Q: The target is the iron-sulfur cluster assembly protein from Haptolina ericina: MMMTRTLATRSVGFSRTALACARRGYHERIVDHYEAPRNVGSMDKKDPTVGTGLVGAPACGDVMKLQMKFGPDGRVEEAVFKTFGCGSAIASSSYTTEWVKGKTMEECATIENKDIAAHLKLPPVKLHCSMLAEDAVKAAIKDYKHKQTQLAEASGSSS

The starting minibinder is: SNYSEAEVRRYARMIRDQLPAKYRRFRREVGRGLEGEEEERAFKRYVWDNMKDIFENMLPDDVFDRIMRLVLQ

Structure prediction before any mutation:
Amino acid sequence: MMMTRTLATRSVGFSRTALACARRGYHERIVDHYEAPRNVGSMDKKDPTVGTGLVGAPACGDVMKLQMKFGPDGRVEEAVFKTFGCGSAIASSSYTTEWVKGKTMEECATIENKDIAAHLKLPPVKLHCSMLAEDAVKAAIKDYKHKQTQLAEASGSSS
Amino acid sequence: SNYSEAEVRRYARMIRDQLPAKYRRFRREVGRGLEGEEEERAFKRYVWDNMKDIFENMLPDDVFDRIMRLVLQ
């Protein structure tokens, strides 16, 4: 079955399998996001273009802050996170910040934990990490909407 | 208005509800057999450092300190 002879130019894709095995069965997508997390950072919560979601899971002690900055076209132009939790919680945050980029608020609101979990191949005992990420996005949208309403009310009163 | 007493108490409750789970993680991850006052100080620092990082750019330092004093009494 193995046709590996002169195909050296296409063999590179399996180097990460050894790393996944070294991580005791964690899927390489979890390991990738955990070891090289995307969009770690913080934005000013008072910025009216930034929606901030801060959520926690009391049973496991995970805390996730996810922030999305909406551009003039109503699409997420930047997303960042800070998470205290297990590797799966960090991977869920990291992936989610990549997924929301370029999306409208309405598209972000369709986020489903099952899709996050499926993408990362989260083990069953870690499924709550994807639920927390979904909750964080929805909380950030709620915060952004609230700020936009407050801005509209303040601007209307200045005339 | 941004930092009403009610909001400070809400954040403190959120963190306080997680303290049992945070303590279990602290015991595992610190890995030391700390006891008594030394353990108490180390755990308080552990919680403080975790939440300080999370709350970056969310609150003025004095408001964060008020929250943490309520949590770690």

A: All structures and outcomes here come from computation, not from measurements of binding.

Q: What happens when binder aspartate 53 goes to threonine and methionine 58 to aspartate?

A: Asp53 forms a salt bridge with target Lys82, while Met58, in a loop, rests against target Lys45, Leu54 and Lys65. Predicted affinity decreases sharply, and no reliable binding arrangement emerges. Losing the bridge or putting charge beside Leu54 could each be responsible.

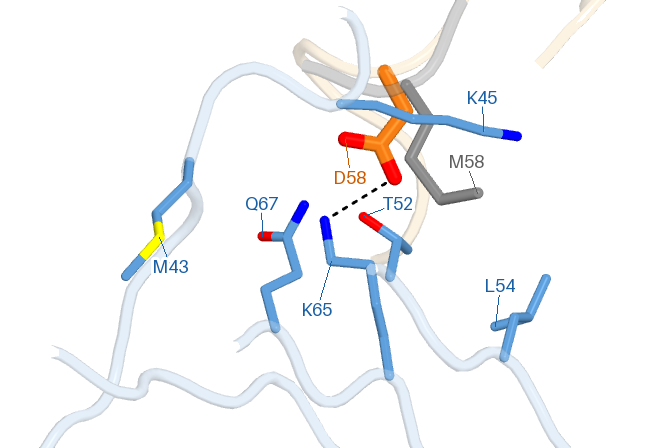
Methionine 58 to aspartate near target Lys45, Leu54 and Lys65, with the old side chain gray, the new one orange and target residues blue. These views use one predicted model apiece and draw its polar contacts as dashes; the text counts only contacts that most of the models share.

Q: What about methionine 14 to aspartate?

A: Met14, on the binder's first helix, touches target Leu54. The mutation is predicted to weaken binding greatly, leaving the binder's placement uncertain. A short, charged side chain probably cannot replace methionine against hydrophobic leucine.

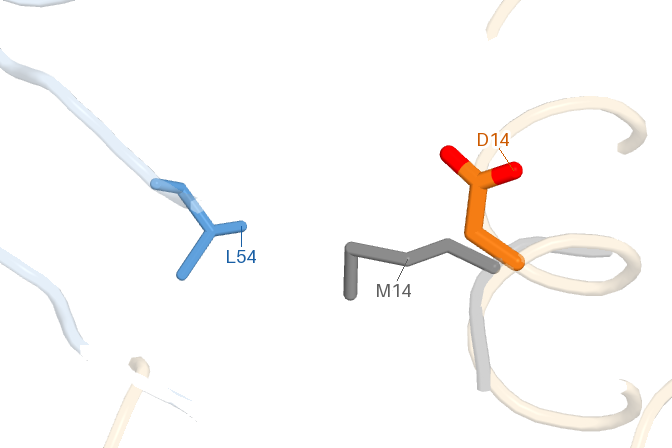
Methionine 14 to aspartate, overlaid on the earlier pose beside target Leu54.

Q: And glutamate 56 to tryptophan with asparagine 57 to arginine?

A: In the loop, Glu56 hydrogen-bonds through its backbone to target Ser42 and Lys65 and pairs with Lys82; Asn57 contacts target Ser42, Met43 and Lys45. The calculation strongly disfavors this mutant and finds no convincing complex. Two bulky replacements may crowd the loop.

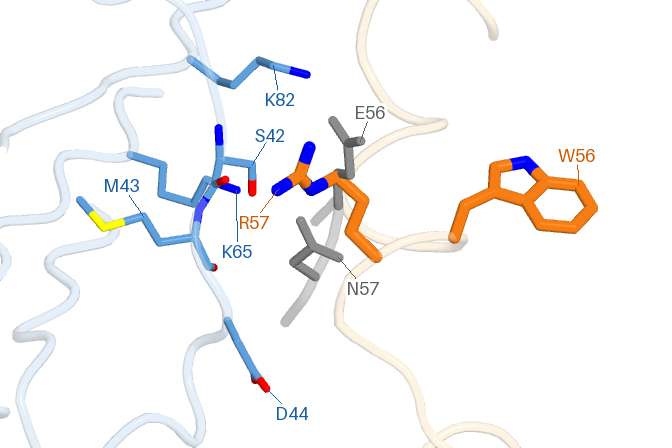
Glutamate 56 to tryptophan and asparagine 57 to arginine, overlaid near target Ser42, Met43 and Lys65.

Q: How does asparagine 57 to glycine fare?

A: Besides touching target Ser42 and Met43, Asn57 shares a backbone hydrogen bond with target Lys45. Glycine is predicted to strengthen binding, giving the best design so far. Its backbone bonds to that of target Asp44, while binder Met58 takes over the Lys45 bond and reaches target Thr52. Glycine's small size and flexibility probably let the loop settle more snugly.

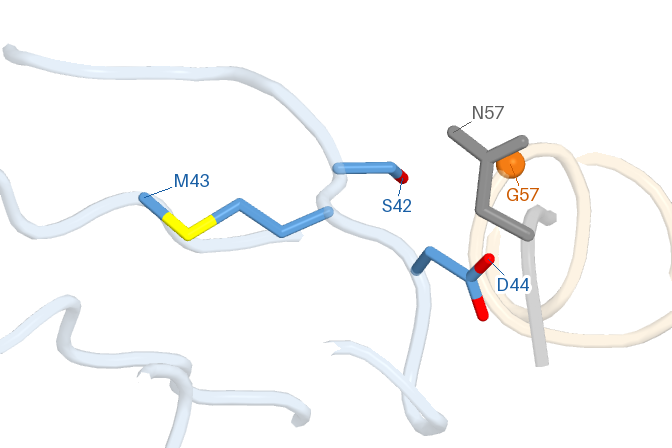
Asparagine 57 to glycine beside target Ser42, Met43 and Asp44.

Q: From there, what does glycine 57 to leucine do?

A: Gly57 meets the target through that Asp44 bond. Leucine is expected to reduce affinity severely, and the model cannot place the binder reliably. The loop's fit may leave no room for a branched side chain.

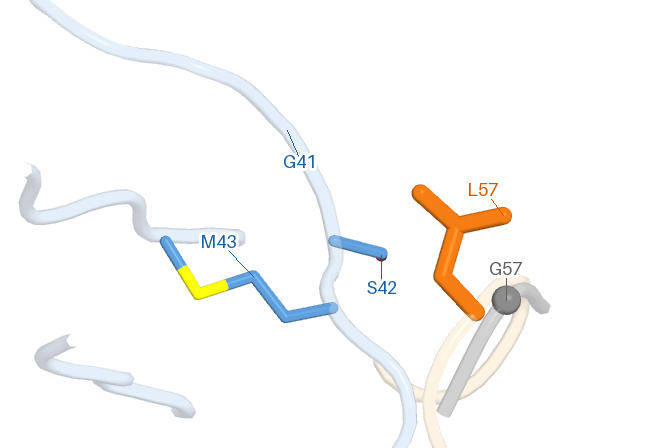
Glycine 57 to leucine, overlaid near target Gly41, Ser42 and Met43.

Q: What about arginine 25 to glutamate with arginine 32 to lysine?

A: Arg25, on the first helix, now touches target Phe84; Arg32, in a loop, has no lasting contact. Predicted affinity increases, and both mutations are carried forward. Glu25 lies near the similarly negative target Asp62, so its own contacts do not explain the gain. Binder Lys22 adds contacts with target Gly61 and Phe84, which may help, but neither mutation can be credited alone.

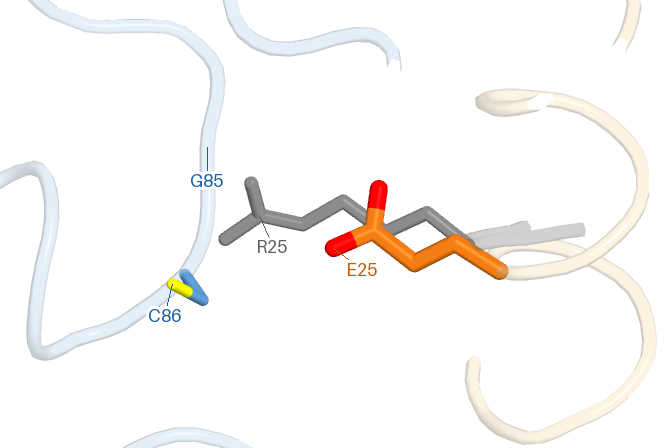
Arginine 25 to glutamate near target Gly85 and Cys86, with the old binder overlaid on the new pose.

Q: And tyrosine 11 to glutamate with glutamate 29 to lysine?

A: Both sit on the first helix, where Tyr11 leans on target Leu54 and Glu29 has no consistent partner. The pair is predicted to be highly damaging, with no dependable pose. Replacing a ring with a charge beside Leu54 is a plausible cause, though Lys29 may contribute.

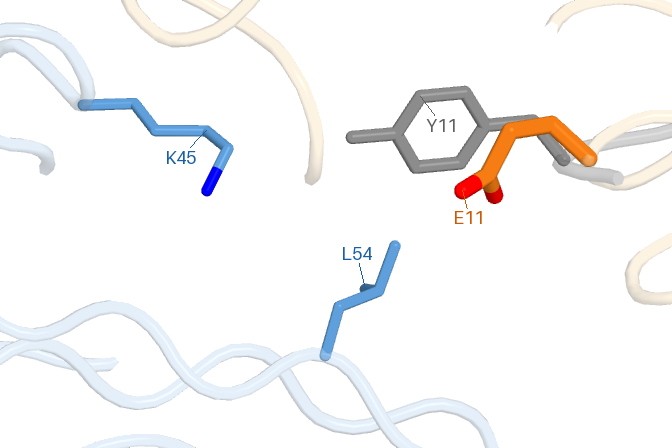
Tyrosine 11 to glutamate, overlaid near target Lys45 and Leu54.

Q: What follows from alanine 21 to serine with tyrosine 46 to lysine?

A: Ala21 touches target Cys60, and Tyr46, on the second helix, meets target Phe84. This mutant is disfavored by the calculation, even though Ser21 adds hydrogen bonds to the target backbone at Pro58 and Ala59. Lys46 still reaches Phe84 but may suit it less than an aromatic ring does.

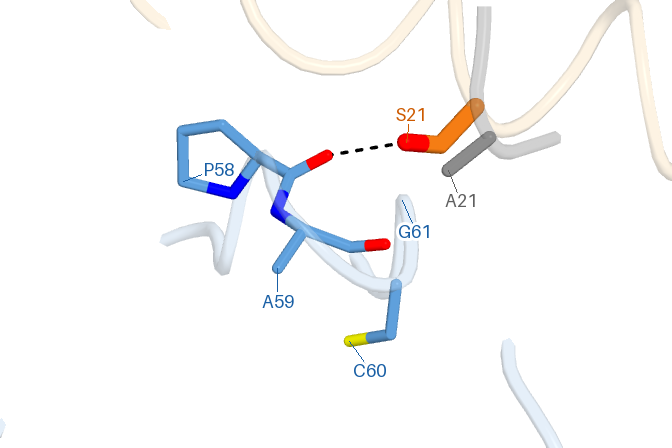
Alanine 21 to serine beside target Pro58, Ala59 and Cys60.

Q: How about lysine 22 to phenylalanine?

A: Lys22, on the first helix, forms a salt bridge with target Asp62 and hydrogen-bonds to the target backbone at Gly61 and Phe84. Predicted affinity decreases. Phe22 lies against target Gly61, Val63 and Phe84, but that packing apparently cannot repay the lost polar interactions. Binder Gln18 also loses contacts.

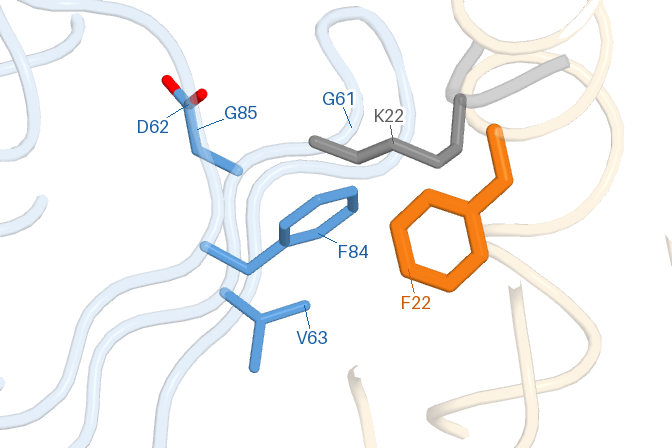
Lysine 22 to phenylalanine among target Gly61, Asp62, Val63 and Phe84.

Q: And glutamine 18 to histidine?

A: Gln18, a helical turn away, nestles among target Gly56, Pro58, Gly61 and Val63 and bonds to the backbone of target Ala57. The mutation is predicted to weaken binding greatly. Histidine retains only the Gly61 contact, suggesting its ring cannot reproduce glutamine's flexible reach.

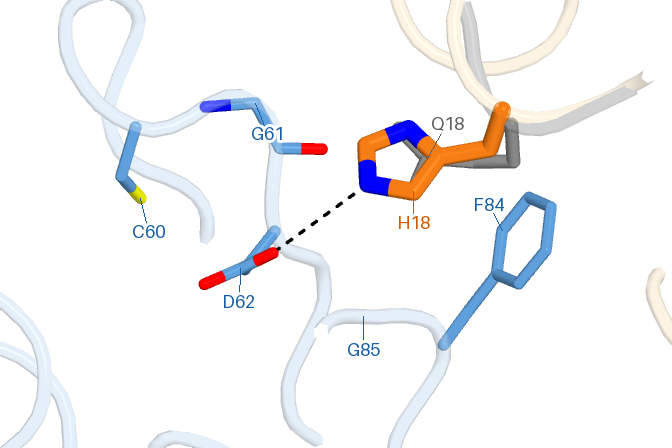
Glutamine 18 to histidine near target Cys60, Gly61 and Asp62, with the old binder overlaid on the new pose.

Q: What about tryptophan 48 to valine with methionine 58 to asparagine?

A: Trp48, on the second helix, makes no persistent target contact; Met58 touches target Lys45, Thr52, Leu54 and Lys65. The pair is expected to reduce affinity drastically, and no trustworthy complex results. Asparagine may be too short and polar here, while removing tryptophan could disturb the binder's fold.

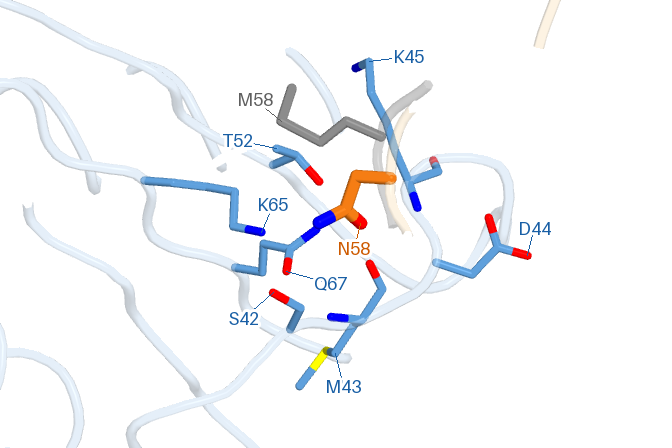
Methionine 58 to asparagine, overlaid near target Lys45, Thr52 and Lys65.

Q: And glutamate 25 to leucine with aspartate 53 to tyrosine?

A: Glu25 sits near target Asp62, and Asp53, on the second helix, pairs with target Lys82. The mutant is predicted to be tolerated, with essentially no change, so the best design so far stands. Leu25 touches target Phe84, and Tyr53 keeps the packing and backbone bond with Lys82. Lost contacts at binder Lys22 may offset any relief of charge repulsion.

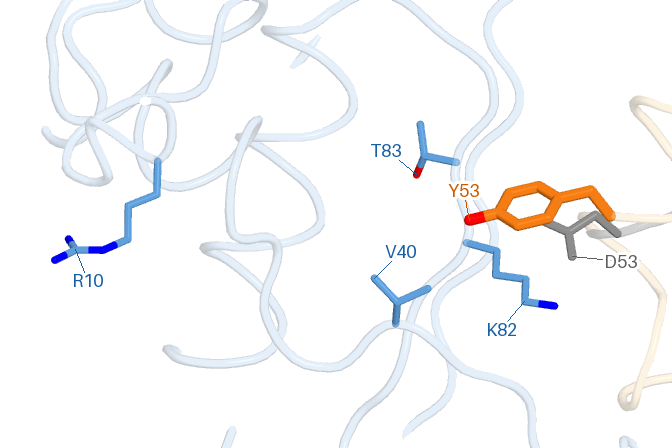
Aspartate 53 to tyrosine near target Val40, Lys82 and Thr83.

Q: What does aspartate 53 to tryptophan do alone?

A: Asp53 holds target Lys82 through charge, packing and a backbone hydrogen bond. Tryptophan is predicted to be advantageous and joins the best design so far. It gives up the salt bridge, keeps the other interactions and reaches target Val40. Its broad ring probably gains more in packing than the charge provided.

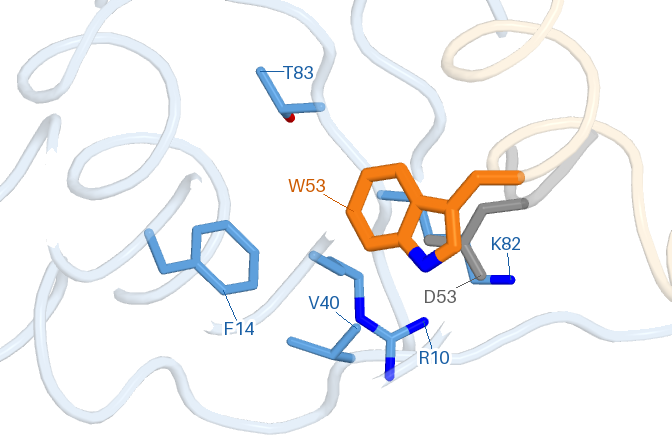
Aspartate 53 to tryptophan near target Phe14, Val40 and Lys82.

Q: How does glycine 57 to phenylalanine fare?

A: Gly57 still bonds to the backbone of target Asp44. Predicted affinity decreases steeply. The binder shifts, Phe57 lands on target Leu54, and binder Gln18, Ala21 and Glu56 lose contacts. As with leucine, bulk here seems incompatible with the loop's fit.

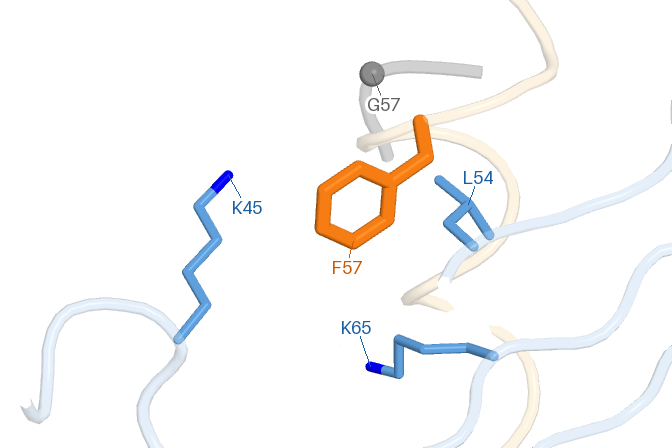
Glycine 57 to phenylalanine near target Lys45, Leu54 and Lys65, with the old binder overlaid on the new pose.

Q: And lysine 22 to glutamate with glutamate 56 to leucine?

A: Lys22 pairs with target Asp62, and the Glu56 backbone bonds to target Ser42. The calculation heavily disfavors this mutant, leaving its docking unresolved. Reversing the charge beside Asp62 likely creates repulsion, although the leucine's effect cannot be separated.

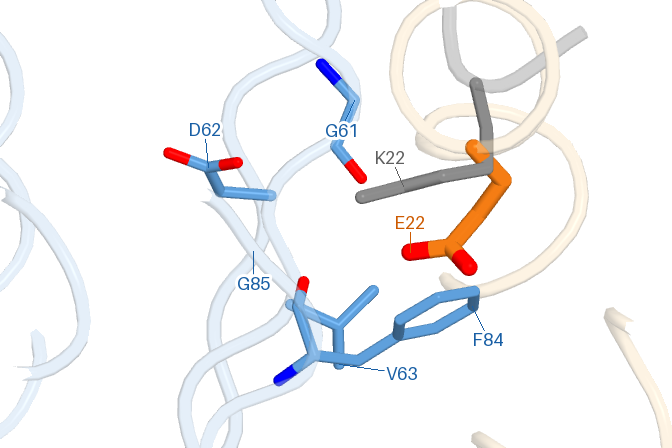
Lysine 22 to glutamate, overlaid near target Gly61, Asp62 and Phe84.

Q: What about tyrosine 3 to arginine with tyrosine 11 to phenylalanine?

A: Tyr3, in the opening loop, touches target Lys46; Tyr11 touches target Lys45 and Leu54. The pair is predicted to weaken binding. Arg3 finds no stable partner, Phe11 keeps only Leu54, and the binder shifts, losing the backbone bonds at Gly57 and Met58. Either tyrosine may help keep that loop aligned.

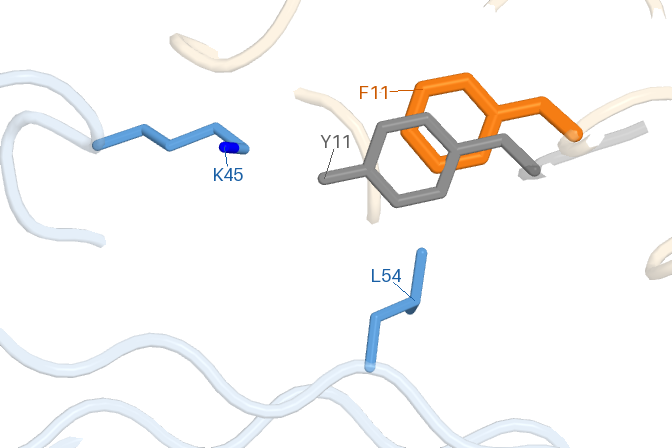
Tyrosine 11 to phenylalanine beside target Lys45 and Leu54.

Q: Which design is best overall?

A: It combines asparagine 57 to glycine, arginine 25 to glutamate, arginine 32 to lysine and aspartate 53 to tryptophan, and is predicted to bind far better than the start: SNYSEAEVRRYARMIRDQLPAKYREFRREVGKGLEGEEEERAFKRYVWDNMKWIFEGMLPDDVFDRIMRLVLQ

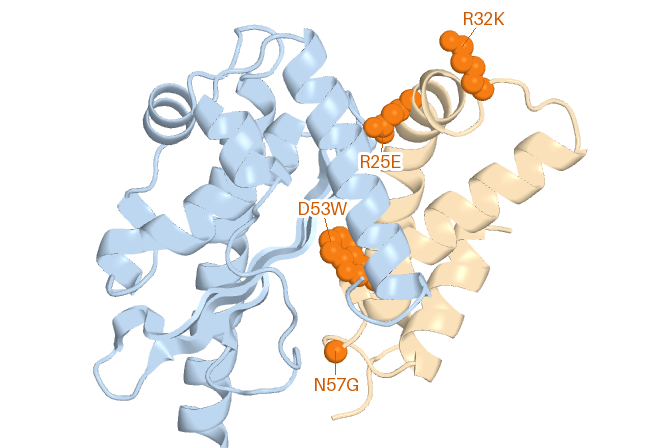
The final complex, with the target pale blue, the binder pale orange and side chains that differ from the start as orange spheres.

Q: What does this target want from a binder?

A: The predictions favor hydrophobic cover for target Leu54 from binder Tyr11, Met14 and Phe55, and for target Val63 and Phe84 from binder Tyr46, Met51 and Ile54. Along the target stretch from Gly56 to Asp62, they favor flexible polar partners: glutamine at binder position 18 and positively charged lysine at 22. They also favor tryptophan at 53 against target Val40 and Lys82, and glycine at 57 beside methionine at 58, so the loop can bond to the target backbone.

They argue against negative charge at binder position 14, histidine at 18, phenylalanine at 22 and bulk at 57. Acidic residues at 11 or 22 and short polar ones at 58 also look unfavorable, though that evidence comes only from paired mutations.